# Reading a nanobody interface with an acyl carrier protein

Our target is an acyl carrier protein from Actinomycetes, one of a family that carries intermediates during fatty acid and polyketide synthesis. The site lies near the start of its chain, along a helix and the loop that follows. Our binder is a nanobody.

The target sequence: MNKTDVVAVIIEELGARGCHLSGADLESDLIGAGMNSVNLVRVLSSLENRFDIEFDSSGFFTRPVTIARLEAEITSRVG

The starting nanobody: EVQLVESGGGVVQPGGSLRLSCVASRIAISRLIVAWYRQTPGNQRDWLATIYRRGSTDYADSVKGRFTVSRDNAKNTVYLQMNSLRPEDTALYYCRDFIRDYWGQGTLVTVSS

Predicted complex (target, then binder):
Amino acid sequence: MNKTDVVAVIIEELGARGCHLSGADLESDLIGAGMNSVNLVRVLSSLENRFDIEFDSSGFFTRPVTIARLEAEITSRVG
Amino acid sequence: EVQLVESGGGVVQPGGSLRLSCVASRIAISRLIVAWYRQTPGNQRDWLATIYRRGSTDYADSVKGRFTVSRDNAKNTVYLQMNSLRPEDTALYYCRDFIRDYWGQGTLVTVSS
């Protein structure tokens, strides 16, 4: 699975929760873009399911959550 | 690289309909997330609708109920069906690869009596 495919899955999961960020918005803070924390947790759970991974929950929200960050964390944990 | 070409623009009377096409080359349309935008002079491009890889769709409130996005994988094409057109729908319409941020060159729609 290449980087573009990971980004596509993230974008689709965001869109399912009303967040319409694109591949041009990789560094946009998801909370700052209007994502509420409940929907963000749902996106994270869905991504864990789809990629069969676990995000590191320790201090996760002390840094901005962006598409680029999610892609990097998924890529580092897959395989 | 992905190339997108819009077509189907033209002049139509208020209340009329048009169907725009966005044809992809060098990649199967089913692997893309395709979004439609429009732009009027002096303004930013406005998002209208998106069709995702799994086929779900999403619409801006301004066009919900009048515009429908669909996909035909056999023709490698995404369509924008525009019904009940109004003078304010006059714009240059673009399709966009939502993942790779590639844009077509646009097709002009004029709604005029």

We number residues sequentially along each chain, without an antibody numbering scheme. Every structure and every effect on binding here is computed, not measured in a laboratory.

The target's helix offers acidic Asp5 and Glu12, with Ala8, Ile11 and Gly15 forming a nonpolar surface. Its loop runs from His20 to Ala24. At the start, the nanobody's CDR1 and CDR2 lie along the helix, while CDR3 spans helix and loop. Each round begins from the best design so far.

## Round 1: Asp58Gln

The Asp58Gln change seems to do little to predicted binding. The binder's Asp58, in CDR2, rests against the target's His20 and hydrogen-bonds to it. Glutamine, longer and neutral, keeps those contacts and reaches Gly15, hydrogen-bonding to its backbone. The extra contact brings no clear benefit, and we keep the starting design.

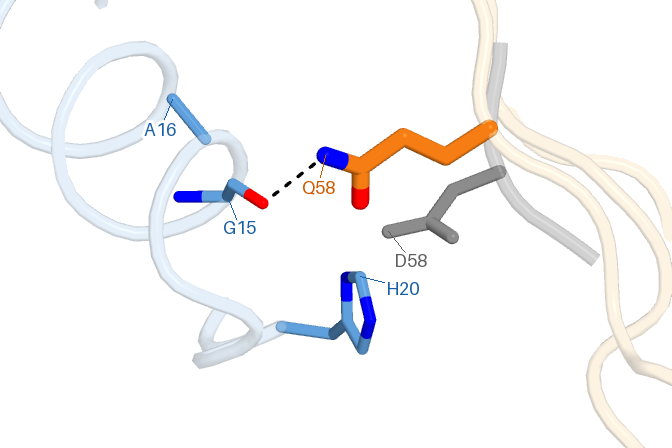
Asp58Gln near the target's Gly15, Ala16 and His20, with the old side chain gray, the new one orange and target residues blue. Here and below, any dashes link polar atoms that lie close in one sampled model; the text goes by what most predictions agree on, which may be fewer bonds.

## Round 2: Tyr52Phe/Asp58Pro

Set against the best design so far, Tyr52Phe/Asp58Pro is predicted to be a far weaker binder. The binder's Tyr52, also in CDR2, lies against the target's Glu12 and Gly15. Phenylalanine lacks its hydroxyl, while proline at 58 cannot make the side-chain hydrogen bond to His20. The variant has no reliable placement on the target, and we cannot yet separate the two substitutions.

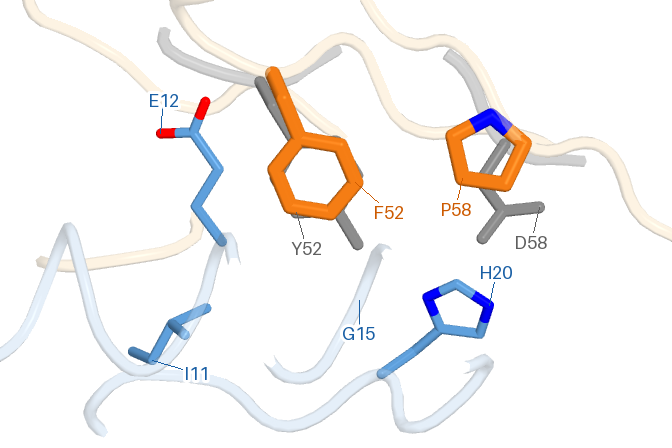
Tyr52Phe/Asp58Pro beside the target's Ile11, Glu12, Gly15 and His20.

## Round 3: Ile99Arg

Introduced into the best design so far, Ile99Arg produces a large loss in predicted binding. The binder's Ile99, in CDR3, sits against the methyl group of the target's Ala8. With arginine, no dependable complex emerges. A long, charged side chain probably suits this nonpolar patch poorly.

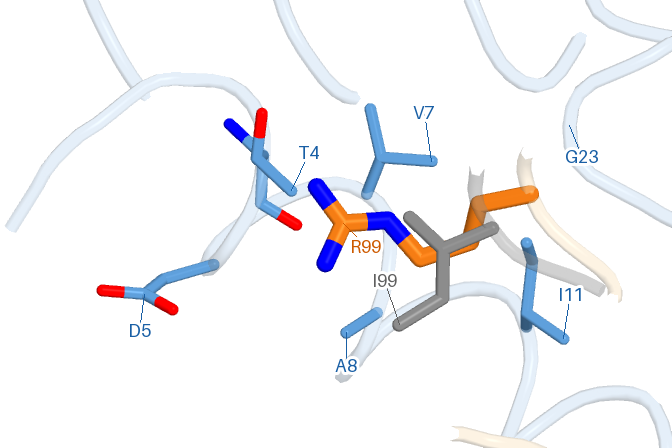
Ile99Arg laid onto the earlier design's pose, near the target's Val7, Ala8 and Ile11.

## Round 4: Asp58Asn

Asp58Asn is expected to improve binding. Asparagine stays against the target's His20 but trades the hydrogen bond to it for one to the backbone of Gly15. Unlike a charged aspartate, an amide can donate to a backbone carbonyl. Yet glutamine also reached that backbone, so the bond alone cannot explain the gain; perhaps the shorter side chain gives up less freedom. We carry Asn58 forward.

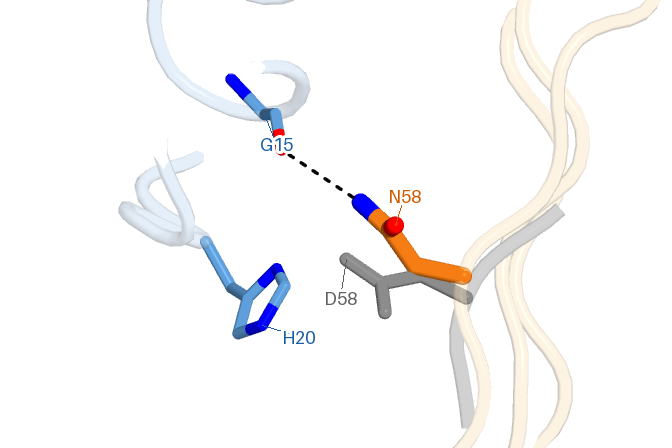
Asp58Asn with the target's Gly15 and His20.

## Round 5: Phe98Val/Asp101Asn

In the modelled complex, Phe98Val/Asp101Asn reduces affinity. The binder's Phe98, in CDR3, touches the target's Ile11, His20, Leu21 and Ser22, and its backbone hydrogen-bonds to that of Gly23. Valine keeps the backbone bond but no longer reaches His20 or Leu21. Asn101 meets Ala24 as the aspartate did.

Elsewhere, the binder's Arg31 loses a salt bridge to Asp5, Tyr52 leaves Gly15, and Arg54 loses a backbone hydrogen bond to Glu12. The missing ring is a plausible cause, though this pair does not isolate it.

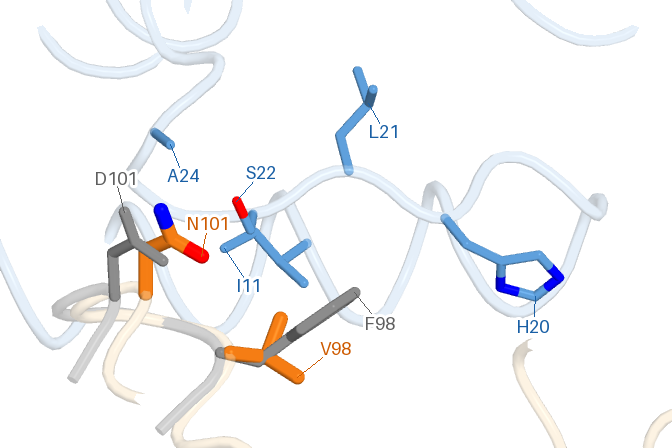
Phe98Val/Asp101Asn with the target's Ile11, His20, Leu21, Ser22 and Ala24.

## Round 6: Tyr52Ile/Arg54Ile

The Tyr52Ile/Arg54Ile change seems to hurt predicted binding badly. In the best design so far, the binder's Tyr52 covers the target's Ile11, Glu12 and Gly15, and Arg54 lies against Glu12. With isoleucine at both positions, the placement becomes uncertain. Branched hydrocarbons may be a poor match for an acidic neighbor, but either substitution could be responsible.

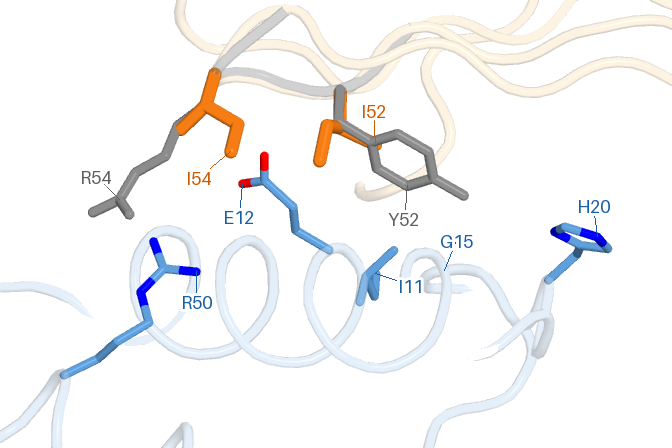
Tyr52Ile/Arg54Ile laid onto the earlier design's pose, near the target's Ile11, Glu12, Gly15 and Arg50.

## Round 7: Tyr52Arg/Arg53Asn

Tyr52Arg/Arg53Asn is computed to bind much more weakly than the best design so far. The binder's Arg53, in CDR2, forms a salt bridge with the target's Asp5 and leans on Ala8. Asparagine lacks that charge and reach, and the tyrosine ring goes at the same time. No trustworthy arrangement remains to tell us which loss matters more.

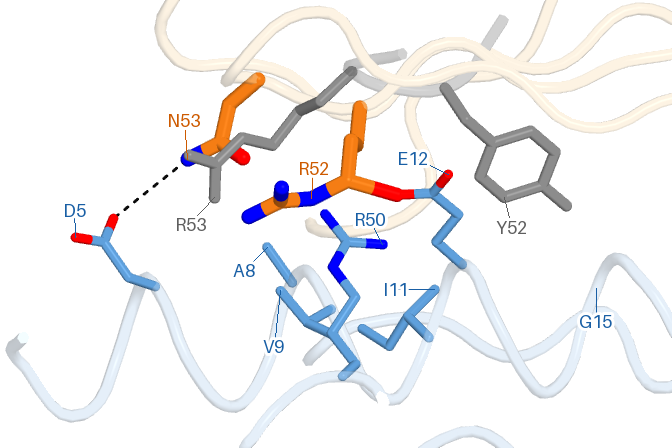
Tyr52Arg/Arg53Asn near the target's Asp5, Ala8, Ile11, Glu12 and Gly15.

## Round 8: Ile33Val

Ile33Val produces a loss in predicted binding. The binder's Ile33, in CDR1, nestles against the target's Ala8 and Ile11. Valine, one carbon smaller, only grazes Ala8. Around it, the binder's Ile99 picks up Val7, Tyr52 leaves Gly15, and Arg54 presses against the target's like-charged Arg50. In this setting, the extra carbon appears to help seat the binder on the helix.

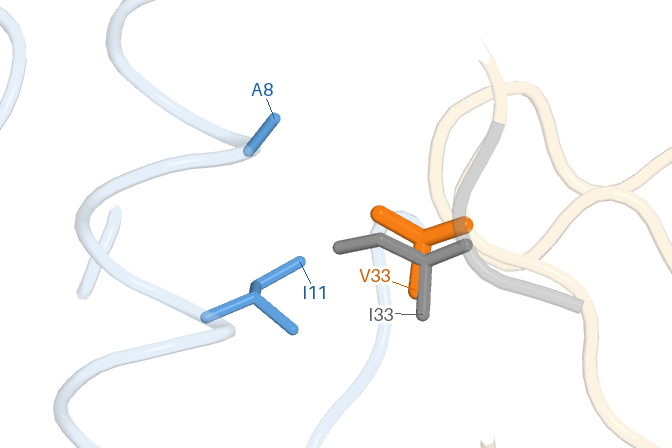
Ile33Val with the target's Ala8 and Ile11.

## Round 9: Arg54Ser/Thr57Leu

Arg54Ser/Thr57Leu is expected to strengthen binding. The binder's Arg54 has a backbone hydrogen bond to the target's Glu12, but it also holds a positive charge close to the target's Arg50. Serine removes that likely repulsion and makes its own hydrogen bond to Glu12. Position 57, also in CDR2, has no lasting target contact as either threonine or leucine. The contacts point toward serine, but neither substitution is tested alone. We carry both forward, alongside Asn58.

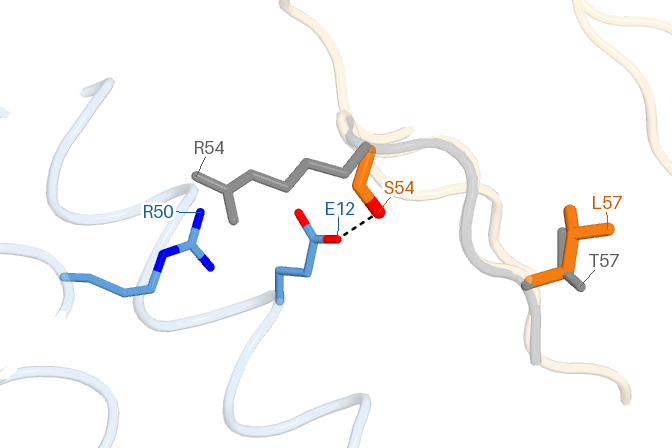
Arg54Ser/Thr57Leu with the target's Glu12 and Arg50.

## Round 10: Arg31Asp

For the modelled complex, Arg31Asp is a strongly affinity-reducing change. The binder's Arg31, in CDR1, makes a salt bridge with the target's Asp5. Aspartate keeps no stable contact with the target. Reversing the charge probably costs us twice, removing an attraction and bringing one acid toward another.

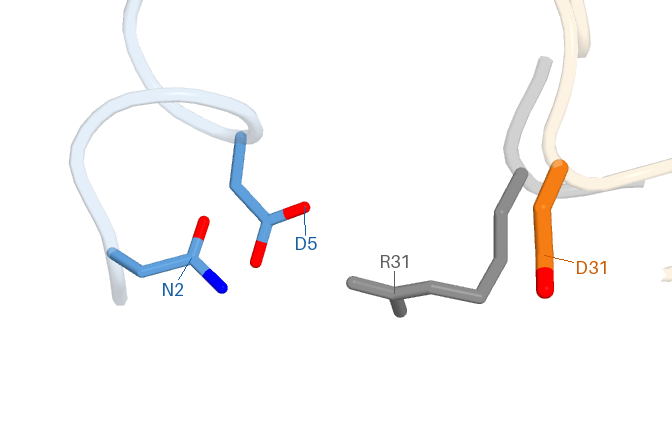
Arg31Asp near the target's Asn2 and Asp5.

## Round 11: Ser54Ala

The Ser54Ala change seems to hurt predicted binding. Without the hydroxyl, the binder's residue 54 loses its hydrogen bond to the target's Glu12 and merely brushes it. Alanine is also small and uncharged, so we can infer that serine offers more than the absence of arginine.

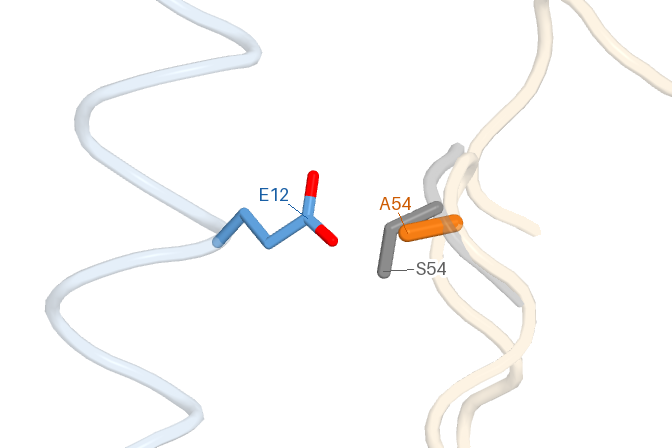
Ser54Ala with the target's Glu12.

## Round 12: Ile99Trp

Set against the best design so far, Ile99Trp is a weaker binder in the prediction. The large ring leaves the target's Ala8 for Thr4, Val7 and Leu26. The binder's Ser56 gains a hydrogen bond to Glu12, and Phe98 gains contact with Val7 and Gly23.

But look at the target's loop: Ser22 loses its hydrogen bond from the binder's Arg96, His20 loses Phe98, and Ala24 loses Asp101. The added bulk appears to shift CDR3, and the new contacts do not repay the old.

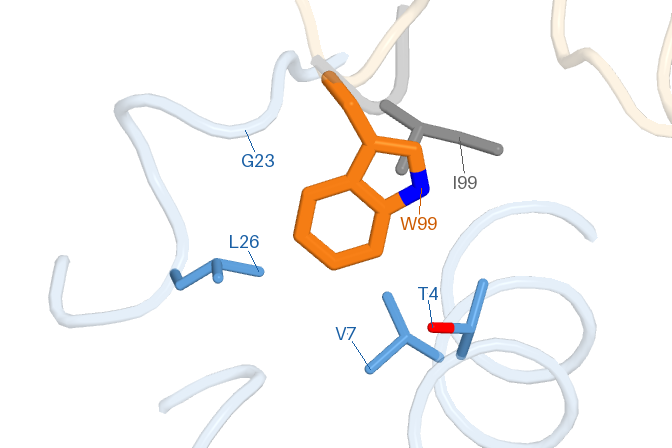
Ile99Trp, with the old binder laid onto the new pose, near the target's Thr4, Val7, Gly23 and Leu26.

## Round 13: Ile33Val/Asp101Asn

Ile33Val/Asp101Asn produces essentially no net change in predicted binding. The binder's Val33 again only skims the target's Ala8, and Asn101 has just a light touch on Ala24. Meanwhile, the binder's Ile99 gains Val7 and Ile11, perhaps covering for the smaller valine. Both the background and residue 101 differ from round 8, so we cannot say why valine is tolerated here. The best design so far stands.

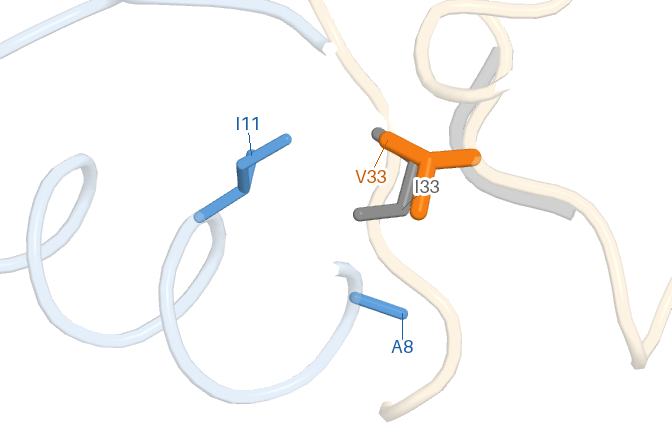
Ile33Val with the target's Ala8 and Ile11.

## Round 14: Tyr52Phe

Tyr52Phe is expected to weaken binding greatly. The binder's tyrosine now lies against the target's Ile11 and Glu12, and removing only its hydroxyl leaves no reliable complex. This substitution could therefore have been enough to account for round 2. The contacts do not explain the sensitivity, since they show no steady hydrogen bond from that hydroxyl.

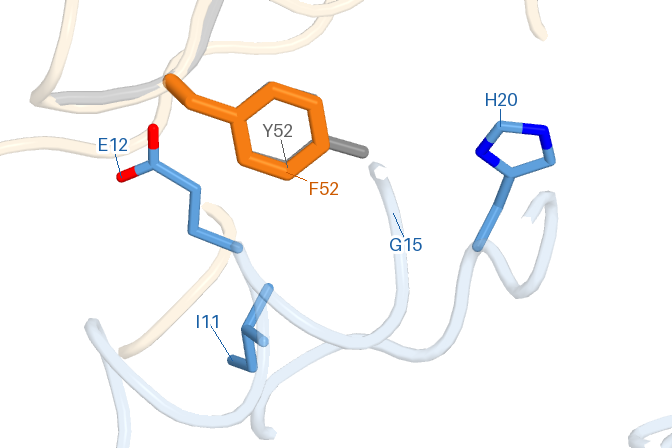
Tyr52Phe laid onto the earlier design's pose, near the target's Ile11, Glu12, Gly15 and His20.

## Round 15: Arg53Ile

In the modelled complex, Arg53Ile lowers affinity. The salt bridge to the target's Asp5 disappears, and isoleucine only glances off Ala8 and Glu12. The binder's Ser56 gains a hydrogen bond to Glu12 and Ile99 reaches Thr4, without making up the difference. Arginine likely suits this spot because its stem can rest on alanine while its tip pairs with the acid.

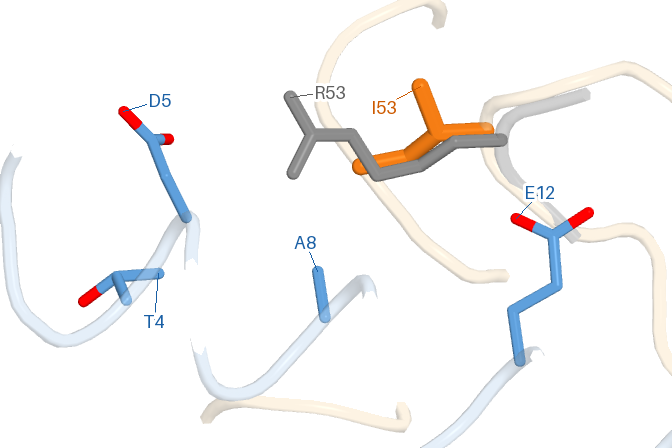
Arg53Ile with the target's Thr4, Asp5, Ala8 and Glu12.

## Round 16: Tyr52Arg

The Tyr52Arg change seems to hurt predicted binding severely. We might imagine arginine pairing with the target's Glu12, but the variant finds no convincing position on the target. A flexible, charged chain apparently cannot replace tyrosine against Ile11 and Glu12.

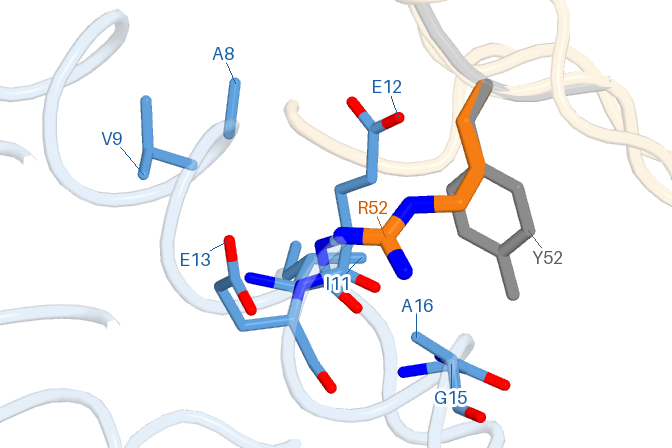
Tyr52Arg laid onto the earlier design's pose, near the target's Ile11, Glu12, Glu13 and Gly15.

## Round 17: Tyr52Thr/Asn58His

Compared with the best design so far, Tyr52Thr/Asn58His is predicted to bind far more weakly. Threonine offers a hydroxyl but lacks tyrosine's reach over the target's Ile11 and Glu12. Histidine replaces the amide that bonds to Gly15 and rests on His20. The placement is again unreliable, and since losing Tyr52 could be enough, we learn little about histidine.

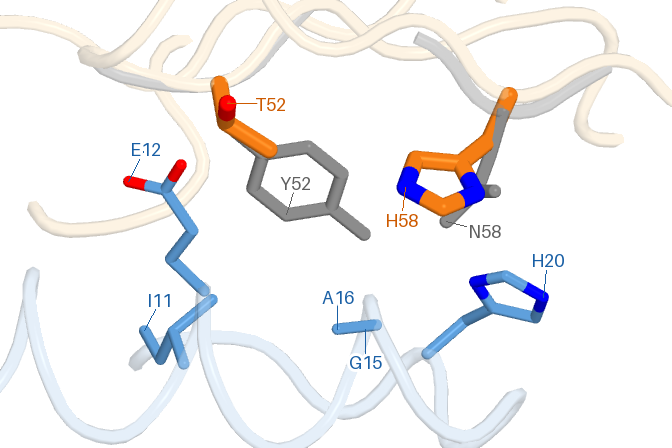
Tyr52Thr/Asn58His laid onto the earlier design's pose, near the target's Ile11, Glu12, Gly15 and His20.

## Round 18: Tyr52Phe/Ser54Asn

Tyr52Phe/Ser54Asn produces a large loss in predicted binding. Both binder positions normally meet the target's Glu12, and asparagine could in principle take over serine's hydrogen bond. But no well-defined complex forms, just as with Tyr52Phe alone. Asparagine offers no rescue, and its own effect remains unknown.

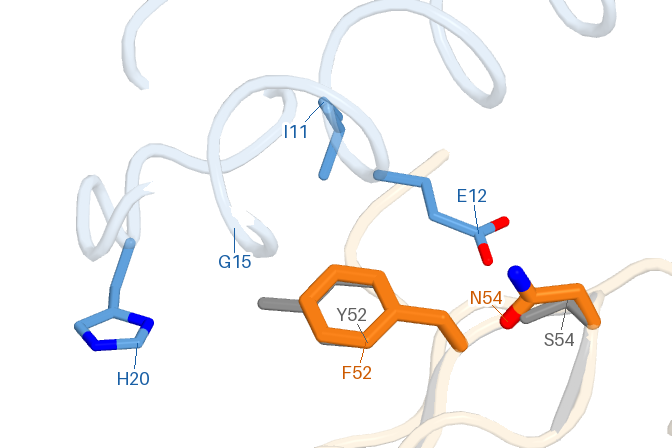
Tyr52Phe/Ser54Asn laid onto the earlier design's pose, near the target's Ile11, Glu12, Gly15 and His20.

## The resulting design

The best design overall comes from round 9 and carries Arg54Ser/Thr57Leu/Asp58Asn, all in CDR2. It is predicted to bind far better than the starting nanobody, though confidence in its modelled interface is only moderate.

Its sequence: EVQLVESGGGVVQPGGSLRLSCVASRIAISRLIVAWYRQTPGNQRDWLATIYRSGSLNYADSVKGRFTVSRDNAKNTVYLQMNSLRPEDTALYYCRDFIRDYWGQGTLVTVSS

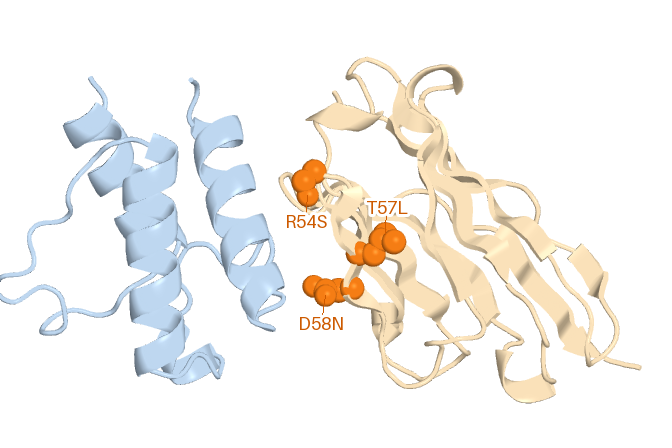
The whole final complex, with the target pale blue, the binder pale orange and the side chains that differ from the start as orange spheres.

## What this target wants

Along the helix, the predictions favor positive charge facing the target's Asp5, supplied by the binder's Arg31 and Arg53. They favor medium-sized nonpolar side chains over Ala8 and Ile11: isoleucine at binder position 99 and, less strictly, at 33. Against Ile11 and Glu12 they strongly favor Tyr52, since every variant without it fares far worse.

Beside Glu12, they favor a small, neutral hydrogen-bond donor, Ser54, which arrives with Leu57, whose contribution is unknown. At the target's Gly15 and His20, they favor the short amide of Asn58. The favored design also holds the target's loop with the ring and backbone of Phe98, supported by Arg96 at Ser22, Asp101 at Ala24 and framework Trp47 at His20, though none of these is tested alone.

The predictions argue against an acid at binder position 31, a nonpolar residue at 53, arginine or tryptophan at 99, any of the tested replacements for Tyr52, and probably a positive charge near the target's Arg50. They favor keeping the binder's hold on helix and loop together over adding contacts at the expense of either.